Nanobody side chains at the surface of a YhcH/YjgK/YiaL family protein

A site that mixes nonpolar side chains with acids and bases poses a chemical problem: a binder must cover the former without stripping water from charges it cannot pair. The target here, a YhcH/YjgK/YiaL family protein from Treponema lecithinolyticum, presented such a surface to a 126-residue nanobody. All structures and binding outcomes came from computed predictions, and none was measured.

Target sequence: MIFDTLENLSKYEAVLSGVKEAVRVLKETDLKSLEKGSYETQNKCCKYNINEYTSANDKRFEIHKKAADIQIVLSGTEKMEYLPRSFASRAGEYDEKKDVAFFEASGSLSFTAEPGFFVIFFPGEPHRPGLCAQNPEKIKKVIFKIIAE

Starting nanobody: QVQLQESGGGLVQAGGSLTLSCAVSGLTVRLLSMGWFRQAPGKEREFVAAISLVFGDTYYTDSVKGRFTISRDNAKNTVFLQMNSLKPEDTAVYYCAAARVLIGKFSPPEEEFDYWGQGTQVTVSS

A model of the two together, with the target as the first chain:
Amino acid sequence: MIFDTLENLSKYEAVLSGVKEAVRVLKETDLKSLEKGSYETQNKCCKYNINEYTSANDKRFEIHKKAADIQIVLSGTEKMEYLPRSFASRAGEYDEKKDVAFFEASGSLSFTAEPGFFVIFFPGEPHRPGLCAQNPEKIKKVIFKIIAE
Amino acid sequence: QVQLQESGGGLVQAGGSLTLSCAVSGLTVRLLSMGWFRQAPGKEREFVAAISLVFGDTYYTDSVKGRFTISRDNAKNTVFLQMNSLKPEDTAVYYCAAARVLIGKFSPPEEEFDYWGQGTQVTVSS
């Protein structure tokens, strides 16, 4: 898991090949104006979702097996939780179509995600996004889904 | 609380130059974008220029491209608007604005900007 300021995102191009395309999209696209939905990029291994929701504390931990996530909050503030990859063995049934499995857990690293930051969750890393930082609030978020070539 | 203070306005002859400055104080949140808007008498406020504080990209309205340059001084939290080849049509109150979100590559609406300065008068005489 990587959490850093957006200015530093391009420094991680060697760590995750989709970072270069994510930076290009951030610079060239008015993401805040896009409707919620799924979008393609010029790189077939990089797609992104625009999500809109209200933060809530009833979320479960989730794991992706295929994609790495680059999550960037466009408006609002949410809390996110993370567990080391070694905890992934506790996950329930894997949904191949959605690339997701869920489980209940506690005792995690937590941090606040807001505009100006990014987080990278690698495949197999449990994460619990969309939590209330203080009170429920409206969140707009872009999630880049990066698949290995 | 974030406060924006414009300076550098004044009276100038057509063809002349001015540099506007916008100093940021009271930073309690991270700013991702800054820009300039202007309002001529009897008109709506319009976008002039903006800069991404994340990537350094700049955006301009068509009527000022090639004449105006927006830049920043990272050490002093200050944004500048260099205005060259000024025309009487550039006469307006110029406002500095800042946003907690990234702006797109085209004329951003005023609603994307969270903080506003009080404005500085620029008057271009023929």

Residues were numbered sequentially along each chain, without an antibody numbering scheme, and belong to the nanobody unless labelled as target residues. Each trial modified the best design so far, called the template. The starting design could not be placed reliably on the target.

Trial 1 changed Leu53 to Phe, Phe55 to Lys and Tyr59 to Ala in CDR2, and Arg100 to Leu in CDR3. With the starting design as the baseline, these edits lowered predicted affinity. Neither design had a dependable binding position, so contacts could not explain the difference. The template was kept.

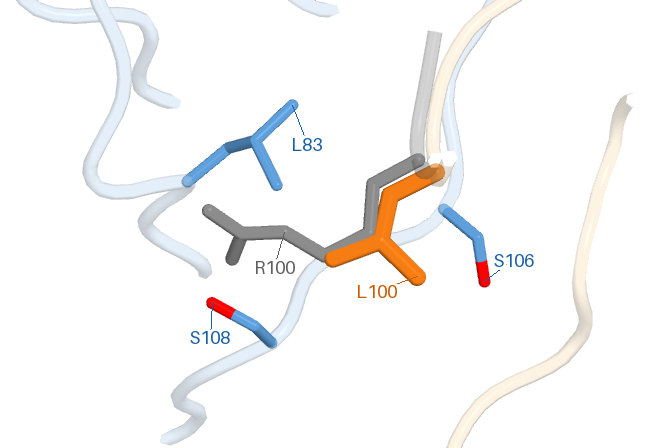
Arg100 to Leu with target Leu83, Ser106 and Ser108, the old binder laid onto the new pose (old side chain gray, new orange, target residues blue). Throughout, dashed lines are the polar contacts of just the one model drawn; the text goes by what most predictions agree on, which may be fewer bonds.

Trial 2 changed Pro108 to Leu and Glu112 to Tyr, both in CDR3. The variant was predicted to be a far stronger binder. A well-defined complex emerged, with Tyr112 lying against target Asp30 and hydrogen-bonding to it. Replacing an acid near another acid may have relieved repulsion. Leu108 made no consistent contact, but losing proline could have freed the loop, so credit could not be divided. This variant became the template.

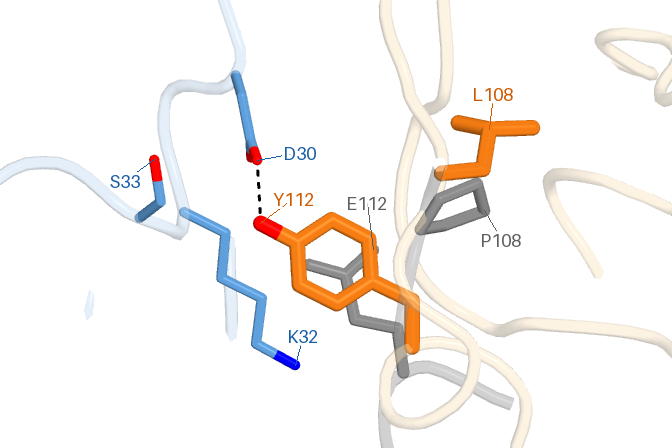
Glu112 to Tyr and Pro108 to Leu, with target Asp30, Lys32 and Ser33.

Trial 3 changed Ser52 to Asn in CDR2, and Gly104 to Thr, Phe106 to Ser and Pro109 to Arg in CDR3. Calculations indicated that these edits favored complex formation. Gly104 had only grazed target Lys27, whereas Thr104 rested on target Glu28 and Thr29, apparently taking over from Phe106, which had covered both and target Asp30. Ser106 just brushed that aspartate, and positions 52 and 109 had no regular partner before or after. All four edits were carried forward, despite the loss of a salt bridge from Arg100 to target Glu114 and a backbone hydrogen bond from Lys105 to target Lys27.

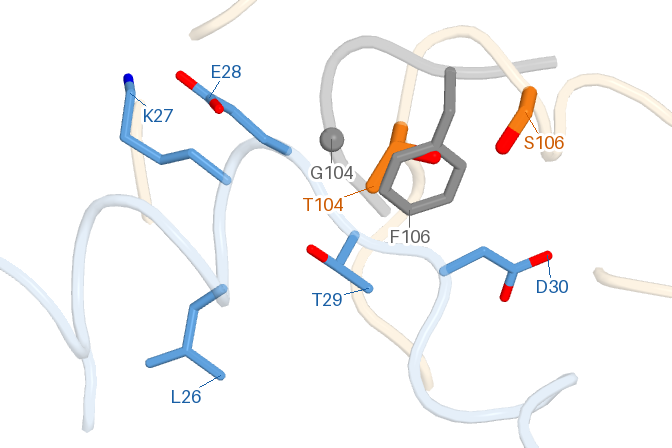
Phe106 to Ser and Gly104 to Thr, with target Leu26 through Asp30.

Trial 4 changed Leu53 to Val, Phe55 to Trp, Leu102 to Trp and Thr104 to Tyr. Once these edits were in the sequence, predicted affinity was far lower, and the placement became unreliable. In the template, Phe55 lay across target Val23, Leu26 and Lys27, with Leu102 also against target Leu26. Three larger aromatic side chains may have crowded this area. The edits were dropped.

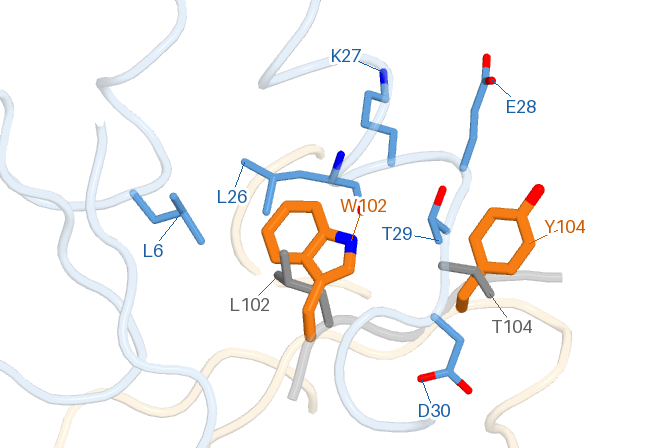
Thr104 to Tyr and Leu102 to Trp, with target Leu6 and Leu26 through Asp30.

Trial 5 changed Tyr59 to Gly, Ser106 to Ala, Ser107 to Asp and Tyr112 to Phe. Carrying these edits, the binder was expected to attach far less firmly, and no credible complex was found. Phe112 lacked the hydroxyl available for bonding to target Asp30, while Asp107 put a negative charge where serine had skimmed that same acid. Either could have contributed, and the template stood.

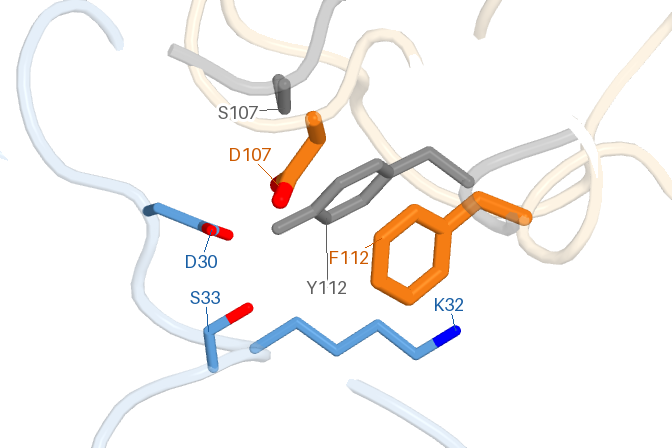
Tyr112 to Phe and Ser107 to Asp, with target Asp30, Lys32 and Ser33.

Trial 6 changed Phe55 to Gly, Asp57 to Ser, Ser106 to Trp and Glu111 to Ser. Against the template, the set sharply lowered predicted affinity and left the binding position uncertain. Glycine removed the ring covering target Val23 and Leu26, and Ser57 could not replace the salt bridge from Asp57 to target Lys27. Ser106 and Glu111 had made only marginal contacts. The set was discarded.

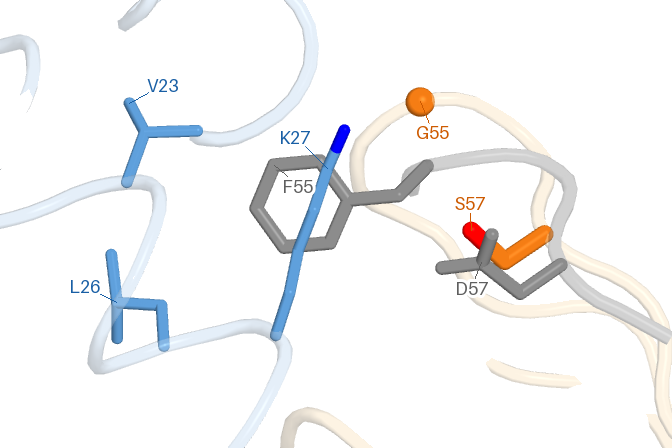
Phe55 to Gly and Asp57 to Ser, with target Val23, Leu26 and Lys27.

Trial 7 changed Arg30 to Gly in CDR1, along with Leu53 to His, Val54 to Lys and Ser107 to Arg. The variant was modelled as a much weaker binder, without a trustworthy placement. Arg30 had formed a salt bridge with target Glu7, hydrogen-bonded to the backbone of target Gly116 and rested against that residue and target Phe117. Glycine could supply none of this. Lysine also brought charge to where Val54 had met target Leu6 and Glu7. The template remained.

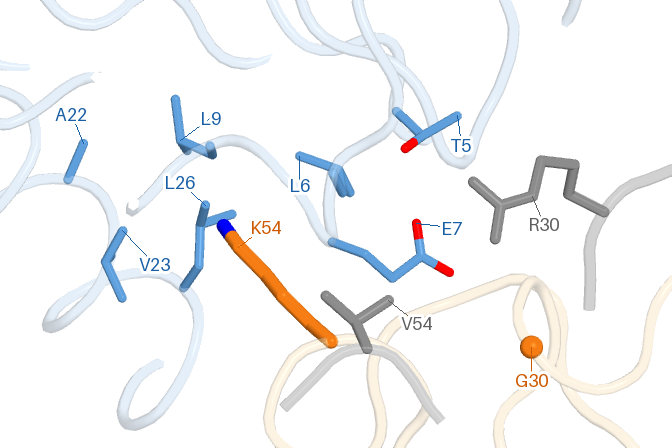
Arg30 to Gly and Val54 to Lys, with target Leu6, Glu7, Val23 and Leu26, the variant laid onto the earlier design's pose.

Trial 8 changed Val54 to Tyr, Asp57 to Glu, Arg100 to Thr and Thr104 to Arg. Calculations indicated that the combination strongly disfavored complex formation, and the nanobody lost its defined position. Glu57 preserved the charge facing target Lys27, but two compact contact residues, Val54 and Thr104, became much larger and may not have fitted. None was retained.

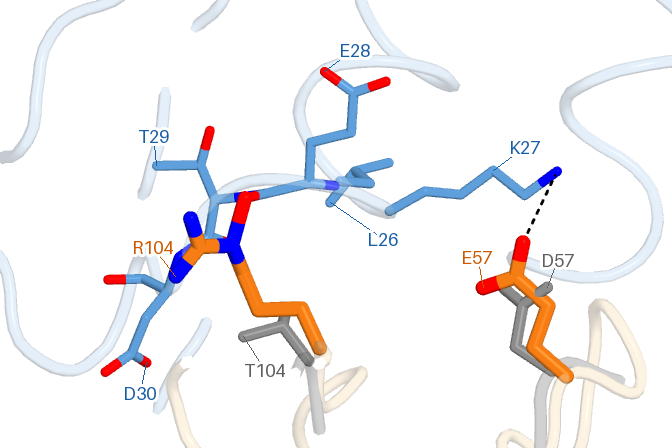
Thr104 to Arg and Asp57 to Glu, with target Leu26 through Asp30.

Trial 9 changed Asn52 to Ser, Thr104 to Gly, Lys105 to Arg and Ser106 to Phe. With these in place, predicted affinity was much lower, although the complex stayed well defined. Three edits reversed changes from trial 3. Gly104 gave up target Glu28 and Thr29 and, like Arg105, only grazed target Lys27. Phe106 recovered target Glu28 but not Thr29, and Ser107 settled against target Asp30. The result suggested that this loop was better served by threonine at 104 than by a ring at 106, though neither was isolated. The template was unchanged.

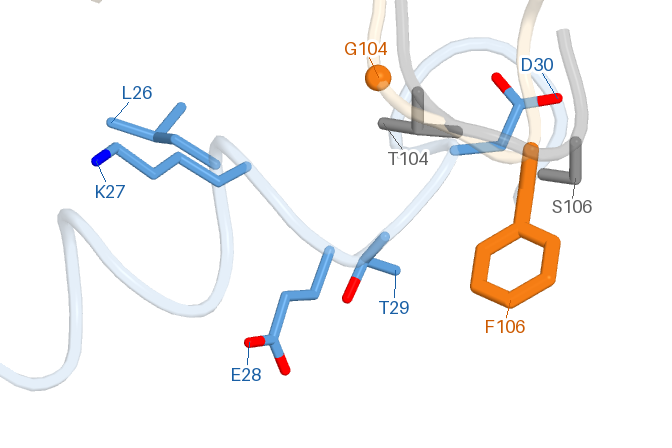
Thr104 to Gly and Ser106 to Phe, with target Leu26 through Asp30.

Trial 10 changed Arg30 to Met and Phe55 to Leu. Carrying both, the binder was predicted to attach much less firmly and could not be positioned with confidence. Methionine offered a long side chain but no charge for target Glu7 or donor for the target Gly116 backbone. Leucine offered less surface than phenylalanine to target Val23 and Leu26. Nonpolar character alone was apparently insufficient at one or both positions, and the pair was rejected.

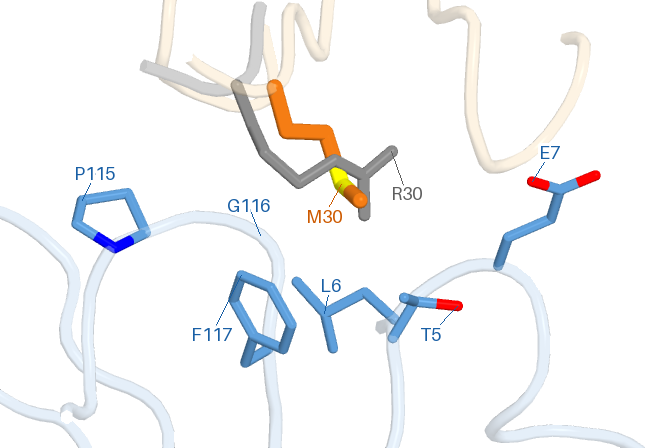
Arg30 to Met, with target Glu7, Gly116, Phe117 and neighboring residues.

Trial 11 changed Asp57 to Glu, Leu102 to Phe, Glu111 to Asp and Tyr112 to Ser. Relative to the template, these edits greatly lowered predicted affinity, leaving no reliable complex. Both acid swaps conserved charge. The likelier causes were serine's inability to reach target Asp30 and Lys32 as Tyr112 had, or a poor fit of Phe102 against target Leu26. The template was retained.

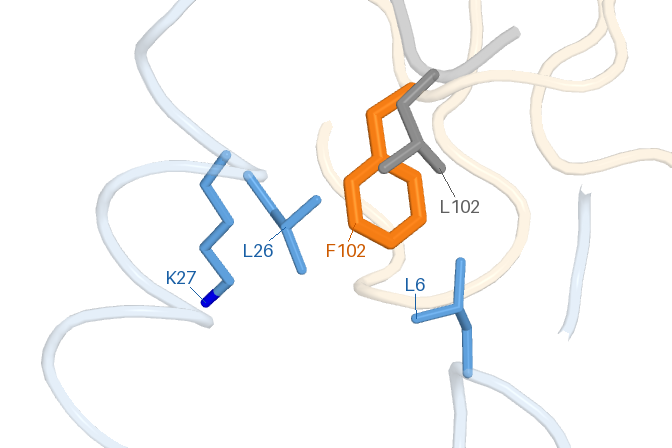
Leu102 to Phe, with target Leu6, Leu26 and Lys27.

Trial 12 changed Leu32 to Met in CDR1, together with Asp57 to Glu, Arg100 to Trp and Val101 to Glu. The variant was computed to be a far weaker binder, with an uncertain placement. Leu32 had covered target Pro115 and Gly116, and Arg100 had lightly touched the proline, so both replacements may have disturbed the fit at this loop. Glu101 could in principle have paired with target Lys32, which Val101 had contacted, but no benefit was evident. The edits were not kept.

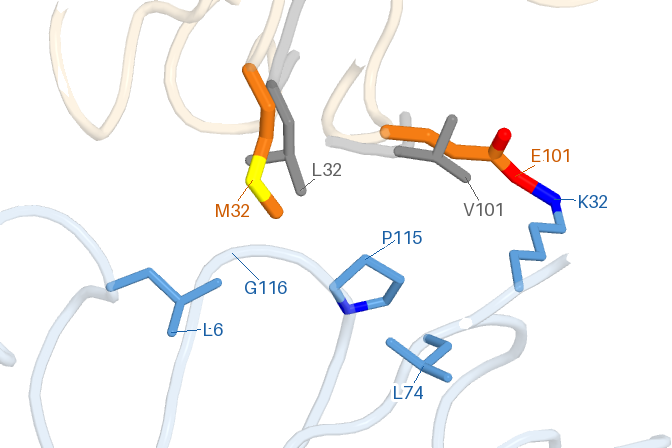
Leu32 to Met and Val101 to Glu, with target Leu6, Lys32, Leu74, Pro115 and Gly116.

Trial 13 changed Phe55 to Tyr and Ser107 to His. Calculations indicated that the pair strongly disfavored complex formation, and no dependable arrangement remained. Tyrosine added only a hydroxyl, but burying one against target Val23 and Leu26 could be costly. Alternatively, histidine may have been too bulky beside target Asp30. The template stood.

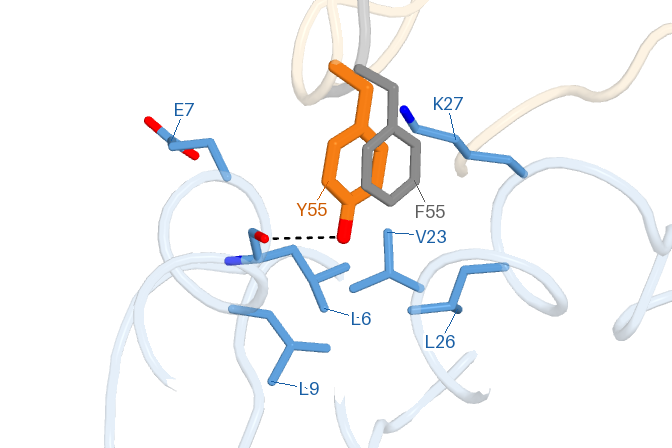
Phe55 to Tyr, with target Val23, Leu26, Lys27 and nearby residues.

Trial 14 changed Asn52 to Ser, Val54 to Ile, Asp57 to Glu and Thr104 to Pro. Once these were introduced, predicted affinity was far lower, though the complex remained defined. Ile54 kept valine's partners, Glu57 kept the salt bridge to target Lys27, and Pro104 shifted from target Glu28 and Thr29 to Thr29 and Asp30. Leu102 gained contact with target Leu6, and Ser107 a hydrogen bond to target Asp30. However, the unedited Arg30 lost its hydrogen bond to target Gly116 and its contact with target Phe117, which may have outweighed those gains. The variant was set aside.

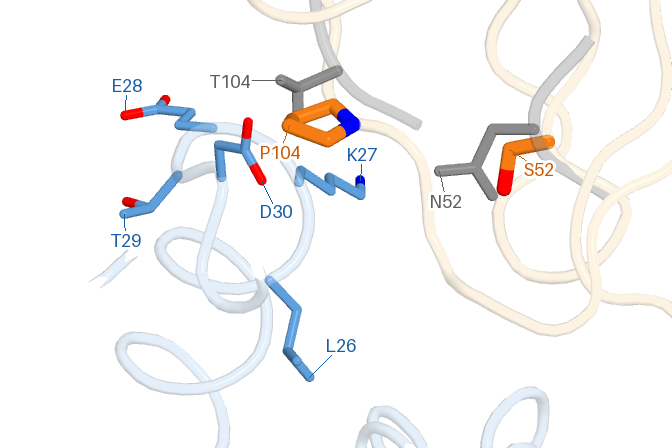
Thr104 to Pro and Asn52 to Ser, with target Leu26 through Asp30.

Trial 15 changed Val54 to Arg, Val101 to Ala, Leu102 to Ser and Ser106 to Arg. Carrying these edits, the binder was expected to attach far less firmly, and its position became unclear. Val54 and Leu102 had covered target Leu6 and Leu26, and their charged or polar replacements probably suited those leucines poorly. Ala101 also offered less surface to target Lys32. The template was kept.

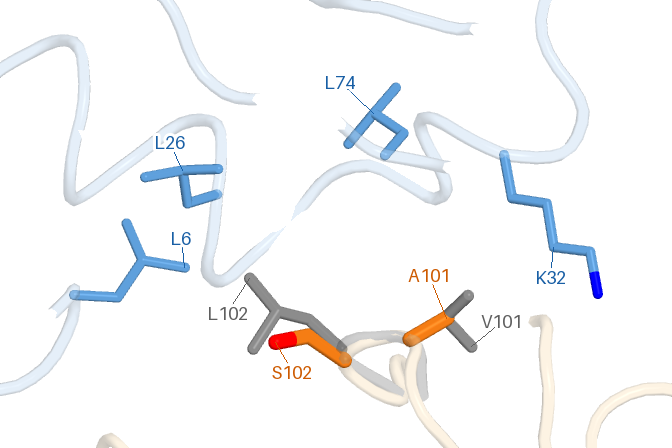
Val101 to Ala and Leu102 to Ser, with target Leu6, Leu26, Lys32 and Leu74, the variant laid onto the earlier design's pose.

Trial 16 changed Leu32 to Ile, Phe55 to Arg, Thr104 to Ser and Tyr112 to Leu. With the template as the baseline, the set markedly lowered predicted affinity and gave no convincing complex. All four positions had contacted the target. Arg55 seemed the poorest match, bringing positive charge to a nonpolar patch bordered by target Lys27, but its effect was not separable. The edits were discarded.

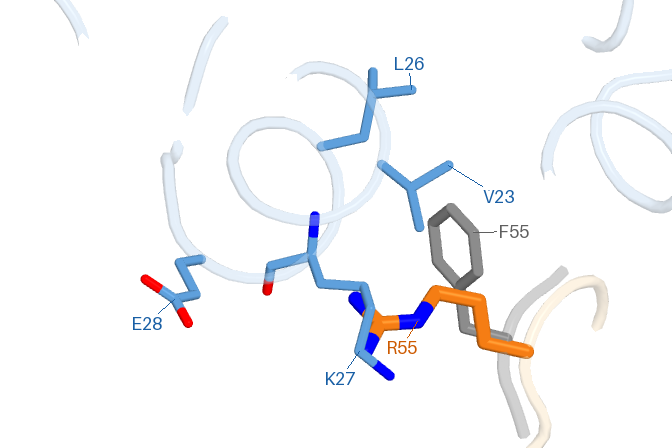
Phe55 to Arg, with target Val23, Leu26, Lys27 and Glu28, the variant laid onto the earlier design's pose.

Trial 17 changed Asp57 to Ser, Val101 to Gly, Ile103 to Val and Glu111 to Ser. The variant was predicted to be the stronger binder. The edited residues themselves gained nothing: Ser57 lost the salt bridge to target Lys27, Gly101 and Ser111 drew away from target Lys32, and position 103 still had no steady partner. Elsewhere, Arg109 formed a salt bridge with target Asp30 and a hydrogen bond with target Ser33, while Tyr112 left that aspartate and Arg100 settled onto target Pro115. Smaller side chains and less negative charge may have let CDR3 rearrange. Since Ser57 and Ser111 were tolerated here, Gly55 or Trp106 became the likelier cause of the decline in trial 6. This variant became the template.

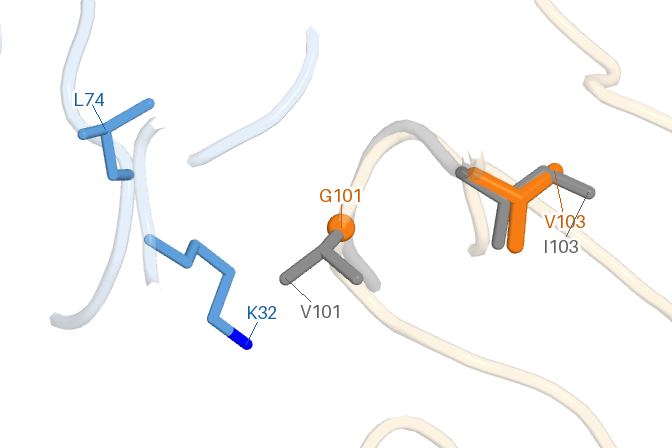
Val101 to Gly and Ile103 to Val, with target Lys32 and Leu74.

Trial 18 changed Arg30 to Gly and Ser107 to Arg. Calculations indicated that these edits strongly disfavored complex formation, leaving no reliable placement. As in trial 7, glycine removed the links to target Glu7, Gly116 and Phe117. Arg107 might have paired with target Asp30, which Ser107 lay against, but Arg109 already did so and room may have been limited. Neither edit was adopted.

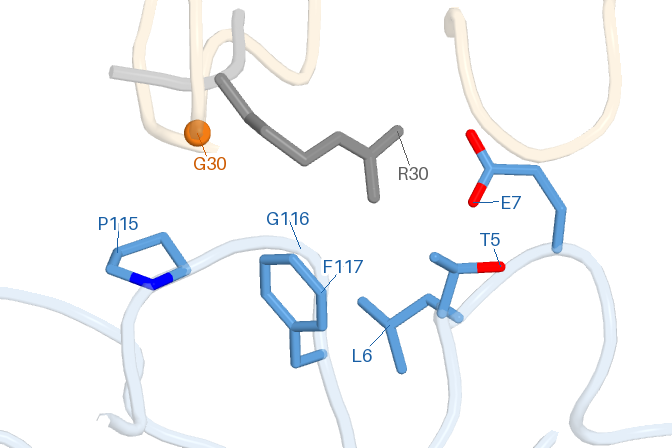
Arg30 to Gly, with target Glu7, Gly116, Phe117 and neighboring residues, the variant laid onto the earlier design's pose.

The best design overall was the trial 17 variant, which combined the edits of trials 2, 3 and 17. It had a confidently modelled interface and far better predicted binding than the start.

Final nanobody: QVQLQESGGGLVQAGGSLTLSCAVSGLTVRLLSMGWFRQAPGKEREFVAAINLVFGSTYYTDSVKGRFTISRDNAKNTVFLQMNSLKPEDTAVYYCAAARGLVTKSSLRESYFDYWGQGTQVTVSS

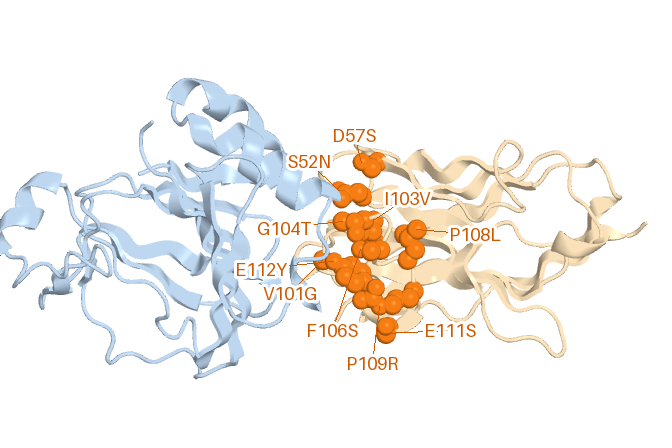
The whole final complex, with the target pale blue, the binder pale orange and side chains that differ from the start as orange spheres.

For this target, the predictions favored a nonpolar center flanked by two arginines. Phe55 covered the helix bearing target Val23, Leu26 and Lys27, supported by the aliphatic Val54 on target Leu6 and Leu102 on target Leu26. On one side, Arg30 joined target Glu7 to the Gly116 and Phe117 region, with Leu32 and Arg100 against target Pro115. On the other, Arg109 paired with target Asp30 and Ser33, the small polar Thr104 and Ser107 met target Glu28 and Asp30, and the Tyr112 ring lay on target Lys32. The salt bridge to target Lys27 was dispensable.

The predictions disfavored variants that replaced Arg30 or Phe55, put charge or bulk at 54, exchanged Leu102 for a ring or a polar residue, enlarged Ser107, or removed Thr104 or Tyr112. Because every edit was tested alongside others, these preferences remain inferences about combinations.